# Minibinder variants against a Burkholderiales plasmid stabilization protein

Target sequence: MSGNFKVRYTDEARNDLIELFDFLLQEAETIEDFDHAQDAIDTLRDEVEHRLGRAPFLYRKSSAGSVFQRELIIPLRGRGYVALYEIENAGTVTVLALRHQREDDYH

Starting binder: MKKIKKLSKKERLERYEKAEKYAEKYFKKFAKKFPEALSDPENREKVFKALKRTFELFFGFYVEEVEEEQ

All structures and binding changes described here were predicted by computation, not observed in experiments.

## Binder helices 1 and 3

The first variant combined Tyr22Trp and Tyr26Pro in helix 1 with Lys46Phe in helix 3, and was predicted to be strongly deleterious. Originally, the tyrosines had rested against target Ile18, Asp22 and Leu25, and Lys46 had formed a salt bridge with target Asp35. The variant could not be placed reliably, so its contacts were unknown, although proline may have disrupted the helix. The starting binder remained the incumbent, the best design so far.

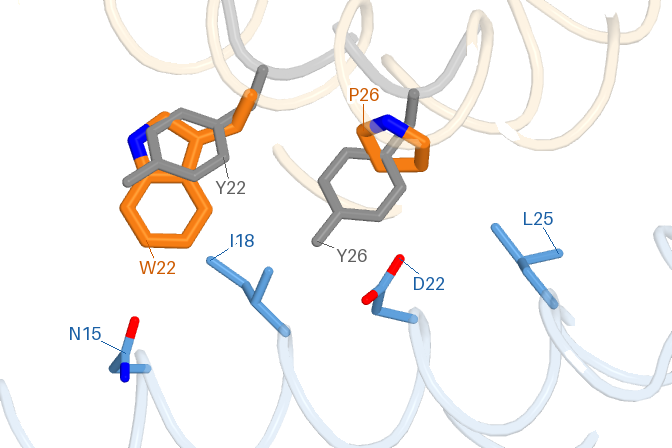
Tyr26Pro and Tyr22Trp near target Ile18, Asp22 and Leu25, with old side chains in gray, new ones in orange and target residues in blue. The close-ups each come from a single predicted structure, whose polar contacts are dashed; a bond that most other predictions lack is treated as absent in the text.

Phe58Ile, in helix 3, was predicted to be beneficial and became the incumbent. Isoleucine kept the contacts with target Leu17, Ile18 and Ile41 and gave up Phe21. It also lay against target Arg14 and hydrogen-bonded to it through the backbone. The smaller, branched side chain may have let the helix settle closer to that arginine.

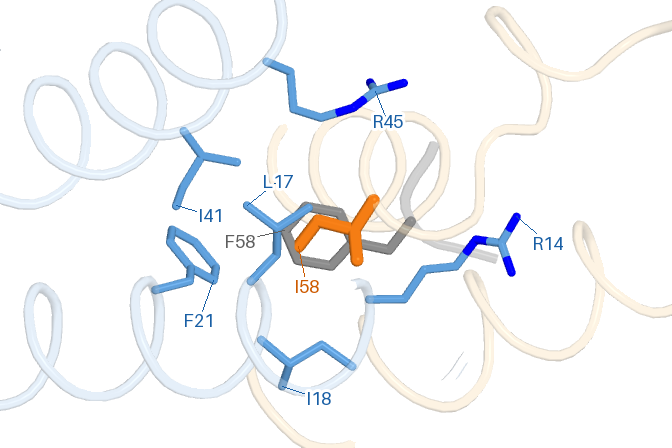
Phe58Ile among target Arg14, Leu17, Ile18, Phe21 and Ile41.

The neighboring replacement Leu57Asp was predicted to be neutral and was not kept. Leucine had leaned on target Arg45, with a backbone hydrogen bond to it, whereas aspartate lost both interactions and sat near the like-charged target Asp42. Those interactions apparently contributed little.

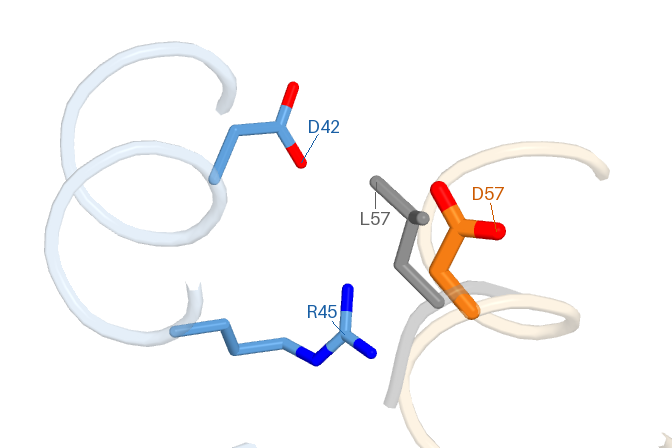
Leu57Asp beside target Asp42 and Arg45.

Thr54Gln, a turn earlier in helix 3, gave a predicted gain and was carried forward. Threonine had touched target Phe21 and hydrogen-bonded to Gln38. Glutamine preserved both interactions, packed against target Gln38 and Ile41, and added hydrogen bonds to Asp42 and Arg45. Its length and its amide, both a donor and an acceptor, probably suited this boundary between nonpolar and charged surface.

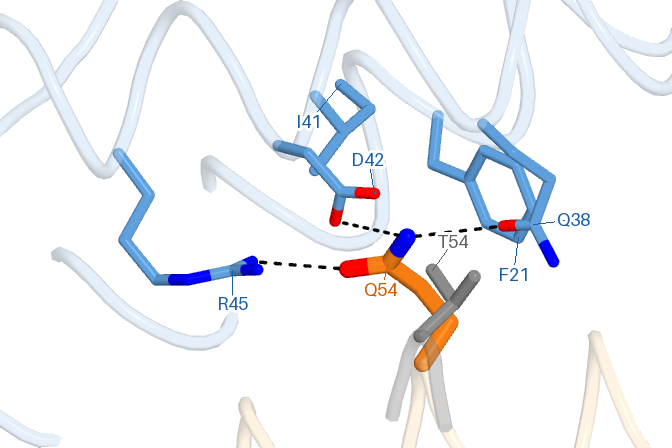
Thr54Gln with target Phe21, Gln38, Ile41, Asp42 and Arg45.

## The edges of the interface

Ala37Val, in helix 2, was predicted to be neutral, and the incumbent stood. Both side chains touched only target Ile31, so the extra bulk found no new partner.

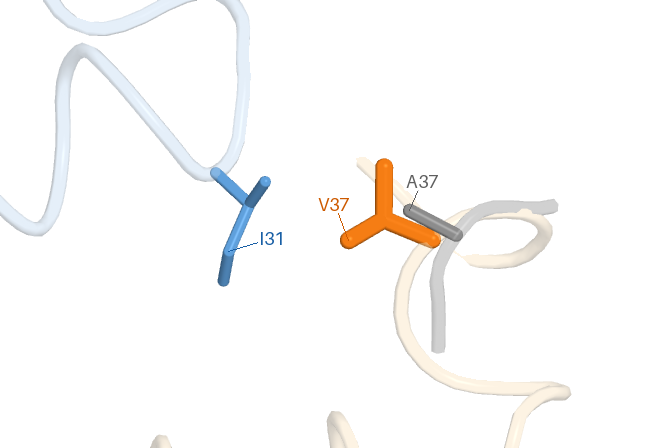
Ala37Val next to target Ile31.

Lys2Tyr in strand 1, together with Lys46Arg in helix 3, was predicted to stabilize the complex, and both were retained. Neither lysine had held a steady contact in the incumbent. Tyr2 only grazed target Glu88 and Ala90, while Arg46 formed a salt bridge with target Asp35. That charge pair was a plausible source of the gain, but neither replacement was tried alone.

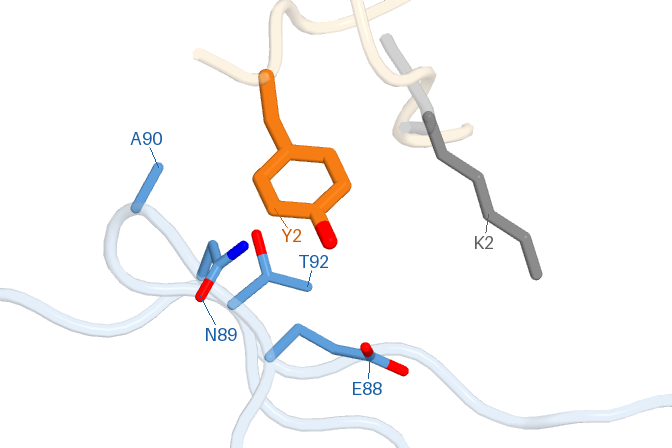
Lys2Tyr near target Glu88, Asn89, Ala90 and Thr92, with the old binder laid onto the new pose.

Asn43Glu, in helix 3, made no appreciable predicted difference and was left out. Asparagine had no consistent partner, and glutamate merely brushed target Ile31, which offered nothing to a charge. Binder Phe30 picked up target Leu25, without evident benefit.

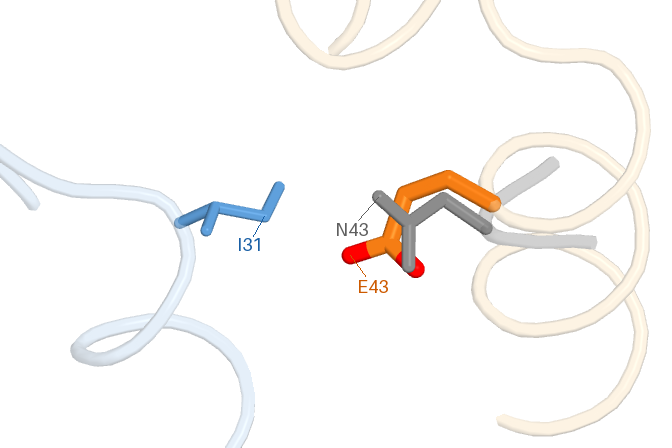
Asn43Glu near target Ile31.

## The hydrophobic face and its borders

Three helix 3 replacements, Val47Ala, Leu51Phe and Leu57Phe, produced a predicted loss and were discarded. Ala47 still met target Phe34, Phe51 added Leu25 to the existing Phe21 and Phe34 contacts, and Phe57 stayed against target Arg45. Binder Gln54, however, lost its hydrogen bond to Arg45. The new rings may have shifted the helix, though the contacts did not identify a culprit.

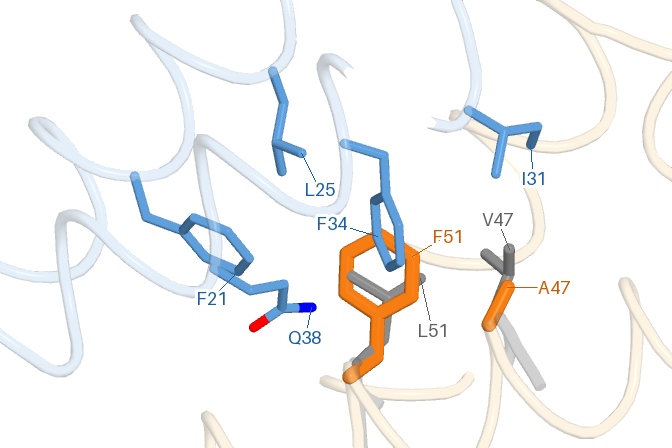
Leu51Phe and Val47Ala facing target Phe21, Leu25, Ile31 and Phe34.

Phe30Ala in helix 1, Leu51Ile in helix 3 and Glu65Gln in strand 2 were together predicted to destabilize the complex, so none was kept. Ala30 no longer reached target Ile31. Ile51 lost target Phe21 while gaining a backbone hydrogen bond to Gln38, and Gln65 lost a faint contact with target Arg14. Binder Ala50 also parted from target Phe34 and Gln38. Thinner coverage of the nonpolar patch was a likely cause.

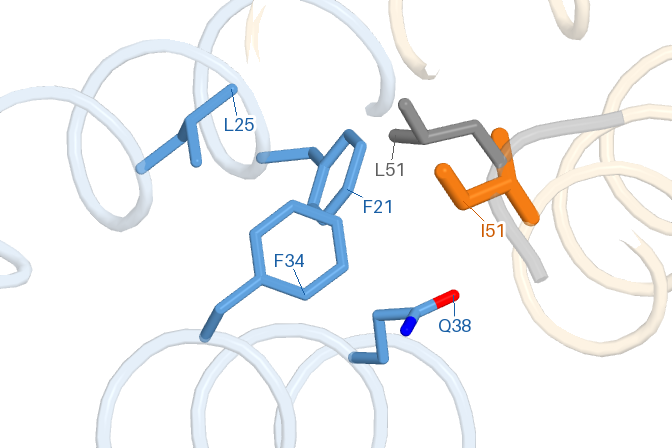
Leu51Ile near target Phe21, Leu25, Phe34 and Gln38.

The next variant joined Ala37Val with Arg53Gln and Leu57Glu in helix 3. It was predicted to be deleterious and was dropped. Val37 and Glu57 kept their respective contacts with target Ile31 and Arg45, but Gln53 lost the arginine's salt bridge to target Asp42, along with its proximity to the like-charged Arg45. Since Ala37Val had been neutral earlier, the more negative surface facing Asp42 was the likelier problem.

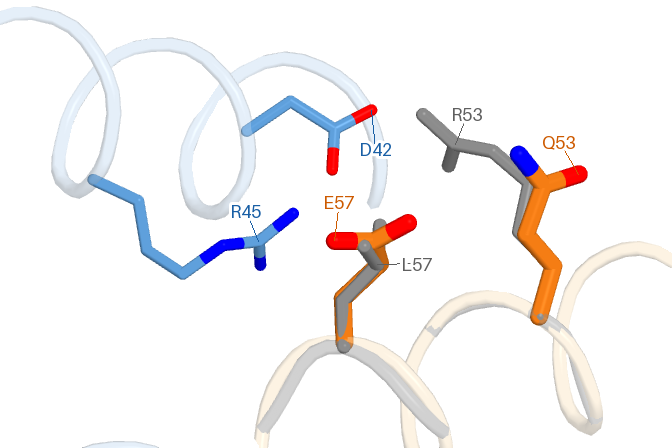
Leu57Glu and Arg53Gln opposite target Asp42 and Arg45.

Leu51Ser with Gly60Asp, both in helix 3, brought a large predicted loss, leaving the incumbent in place. Leucine had nestled against target Phe21 and Phe34, whereas serine made only glancing contact with Phe34 and Gln38. Position 60 had no steady partner in either form. A small polar residue probably left the aromatic patch poorly covered, although Asp60 could also have strained the binder's fold.

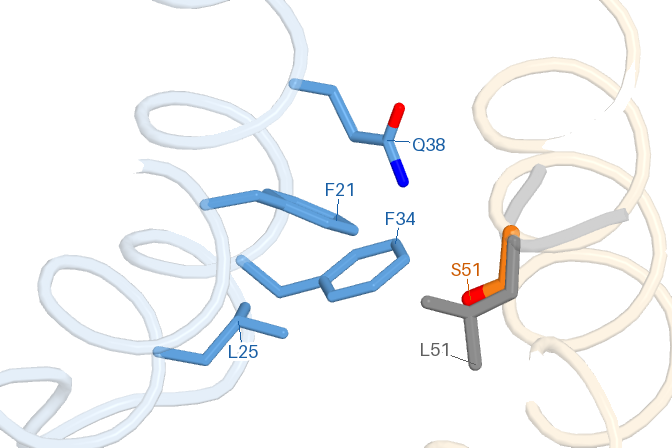
Leu51Ser opposite target Phe21, Leu25, Phe34 and Gln38.

Val47Leu and Ile58Leu, again in helix 3, were predicted to destabilize the complex greatly and were not adopted. Position 47 still contacted target Phe34. Leu58 kept target Leu17 and Ile18 but exchanged Arg14 for Phe21, resembling the original phenylalanine. Side-chain shape may therefore have mattered, but these modest changes did not explain the size of the loss.

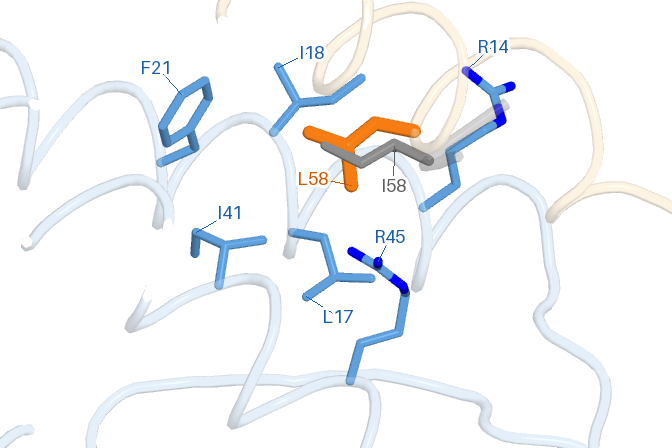
Ile58Leu among target Arg14, Leu17, Ile18 and Phe21.

Combining Tyr2Ile, Lys33Glu in helix 1 and Ile58Tyr was predicted to be strongly deleterious, and the incumbent stayed. No dependable model of the complex emerged. Tyr2 had touched the target only lightly, but Lys33 had hydrogen-bonded to the backbone of target Leu25, Gln26 and Ala28, a donor role that glutamate cannot fill. Tyrosine may also have crowded the site that Ile58 had occupied beside target Arg14, Leu17 and Ile18.

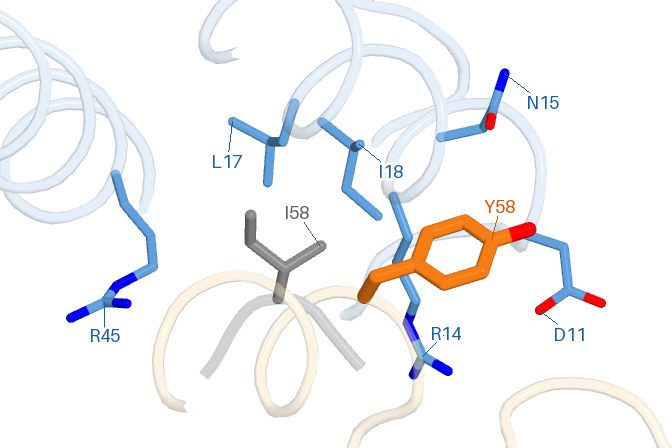
Ile58Tyr near target Arg14, Leu17 and Ile18.

## The terminal strands and nearby helix positions

Phe59Leu in helix 3, with Glu65Val and Val66Ala in strand 2, was predicted to be beneficial and became the incumbent. Leu59 preserved the contact with target Ile18 and the backbone hydrogen bond to Arg14. Val65 skimmed target Tyr9 and Asp11 as well as Arg14. Val66 had scarcely reached target Arg8 and Thr92, but Ala66 formed a backbone-to-backbone hydrogen bond with Tyr9 and packed against Thr10 and Thr94. Binder Tyr2 also gained target Thr10, Glu86 and Thr94. The binder's strands seemed to fit the target's sheet more closely, though no single replacement could be credited.

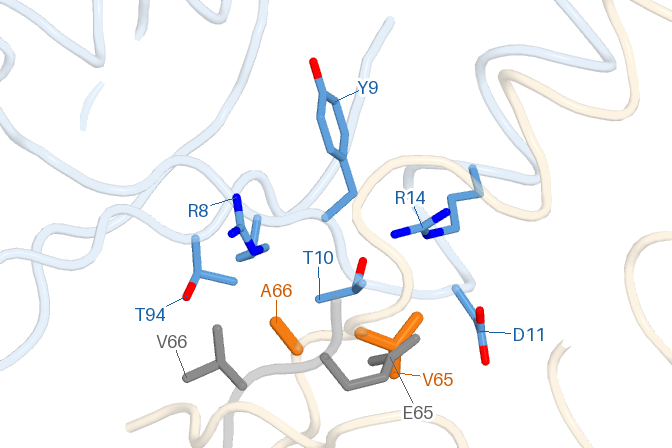
Val66Ala and Glu65Val along target Arg8, Tyr9, Thr10, Asp11, Arg14 and Thr94, with the old binder laid onto the new pose.

Ile4Glu, in strand 1, resulted in a predicted loss and was set aside. Isoleucine had rested on target Arg8 and Thr92. Glutamate held neither, despite being opposite in charge to the arginine, and binder Tyr2 lost target Glu86, Thr94 and Leu96. This suggested that nonpolar packing at position 4 anchored the strand.

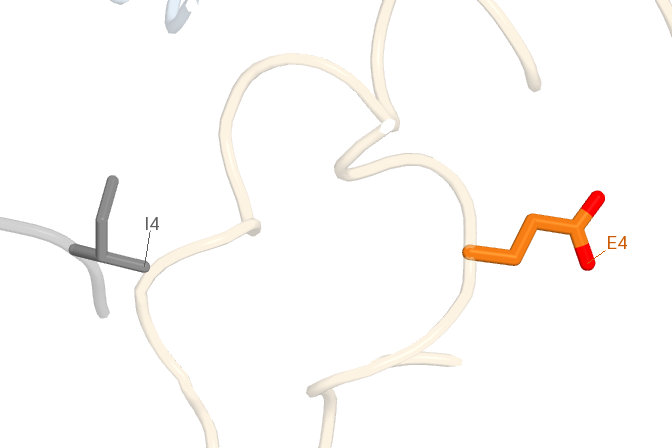
Ile4Glu, with the old binder laid onto the new pose and no target residue close enough to be drawn.

Leu13Glu in helix 1 and Glu68Pro in strand 2 were predicted to be neutral as a pair and were not retained. Neither position engaged the target steadily before or after, consistent with the lack of effect.

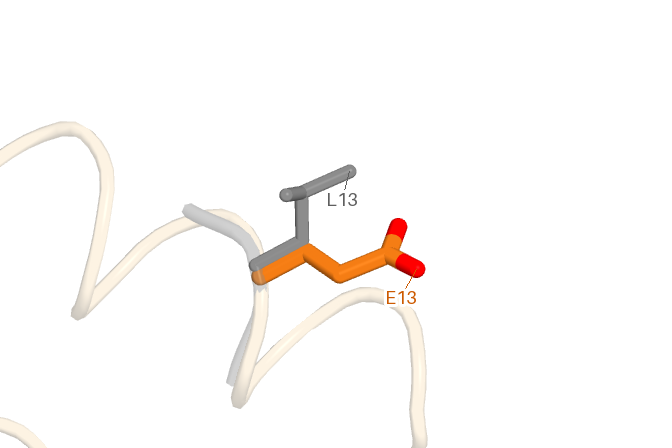
Leu13Glu, with no target residue close enough to be drawn.

## Helix 3 and the target's polar residues

Arg46Tyr and Gln54Met, with Tyr62Asn in the loop after helix 3, were predicted to destabilize the complex and were dropped. Tyr46 traded the salt bridge to target Asp35 for a hydrogen bond and packing against Asp35 and Phe34. Met54 matched glutamine's packing but lost its hydrogen bonds to target Gln38, Asp42 and Arg45. The shorter Asn62 reached neither of tyrosine's partners, target Arg8 and Glu49. The missing polar interactions probably outweighed the added packing.

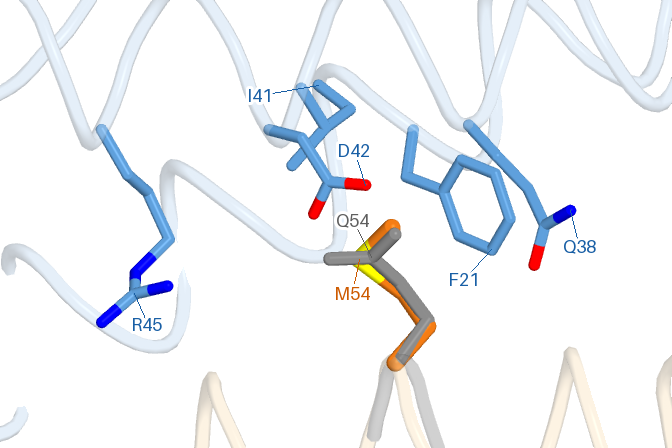
Gln54Met with target Phe21, Gln38, Ile41, Asp42 and Arg45.

Leu57Asp, tried on the current incumbent, was again predicted to be neutral and was not kept. This time aspartate replaced leucine's packing on target Arg45 with a salt bridge, while still lying near target Asp42. Attraction and repulsion may have roughly cancelled.

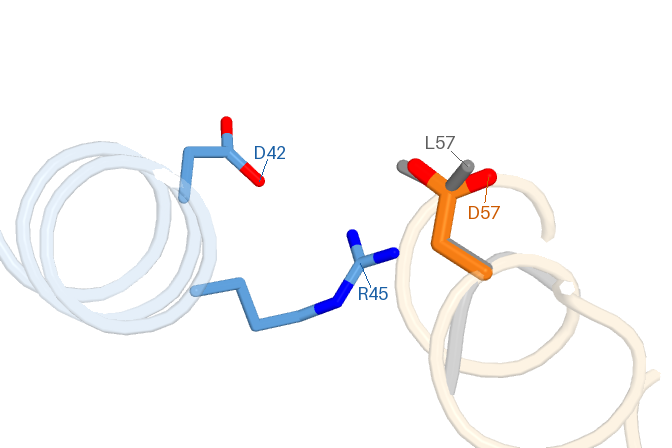
Leu57Asp near target Asp42 and Arg45.

Arg15Glu in helix 1, with Ala50Gly and Leu59Gln in helix 3, was predicted to be deleterious and did not displace the incumbent. Glu15 lost the salt bridge to target Asp11 and was no longer near Arg14. Gly50 kept the backbone hydrogen bond to target Gln38 but lost Phe34, and Gln59 retained only tenuous contact with target Arg14 and Ile18. Binder Ile58 also lost its hydrogen bond to Arg14. Any of these could have contributed, as could glycine's tendency to loosen helices.

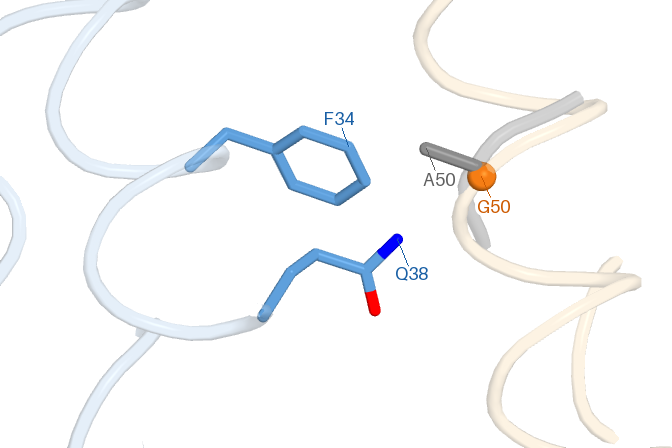
Ala50Gly beside target Phe34 and Gln38.

## The complex as a whole

The best design carried Lys2Tyr, Lys46Arg, Thr54Gln, Phe58Ile, Phe59Leu, Glu65Val and Val66Ala. It showed a large predicted gain over the starting binder, and its interface was modelled with confidence.

Final binder: MYKIKKLSKKERLERYEKAEKYAEKYFKKFAKKFPEALSDPENRERVFKALKRQFELILGFYVEVAEEEQ

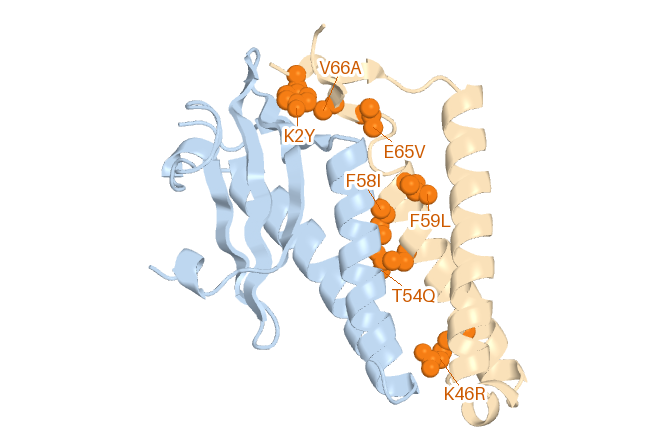
The final complex, with the target in pale blue, the binder in pale orange and side chains that differ from the start as orange spheres.

The predictions favored close nonpolar coverage of target Leu17, Ile18, Phe21, Ile31 and Phe34, supplied by binder Phe30, Val47, Ala50, Leu51, Phe55, Ile58 and Leu59, with Tyr22 alongside. Around this core they favored polar partners: binder Gln54 for target Gln38, Asp42 and Arg45; arginines at 15, 46 and 53 for target Asp11, Asp35 and Asp42; Lys33 for exposed target backbone; and Tyr62 for target Glu49. Against the target's sheet, the preferred arrangement had an aromatic ring at binder position 2, a branched hydrophobe at 4 and a small residue at 66.

Single replacements supported Ile58, Gln54 and Ile4 most directly, while the other preferences rested on combined replacements or modelled contacts. Binder positions 13, 37, 43, 57 and 68 appeared tolerant. The predictions disfavored a charge at position 4 and, in combination with other changes, proline at 26, any tested substitute for Leu51 or Ile58, and removal of the salt bridges and hydrogen bonds bordering the core.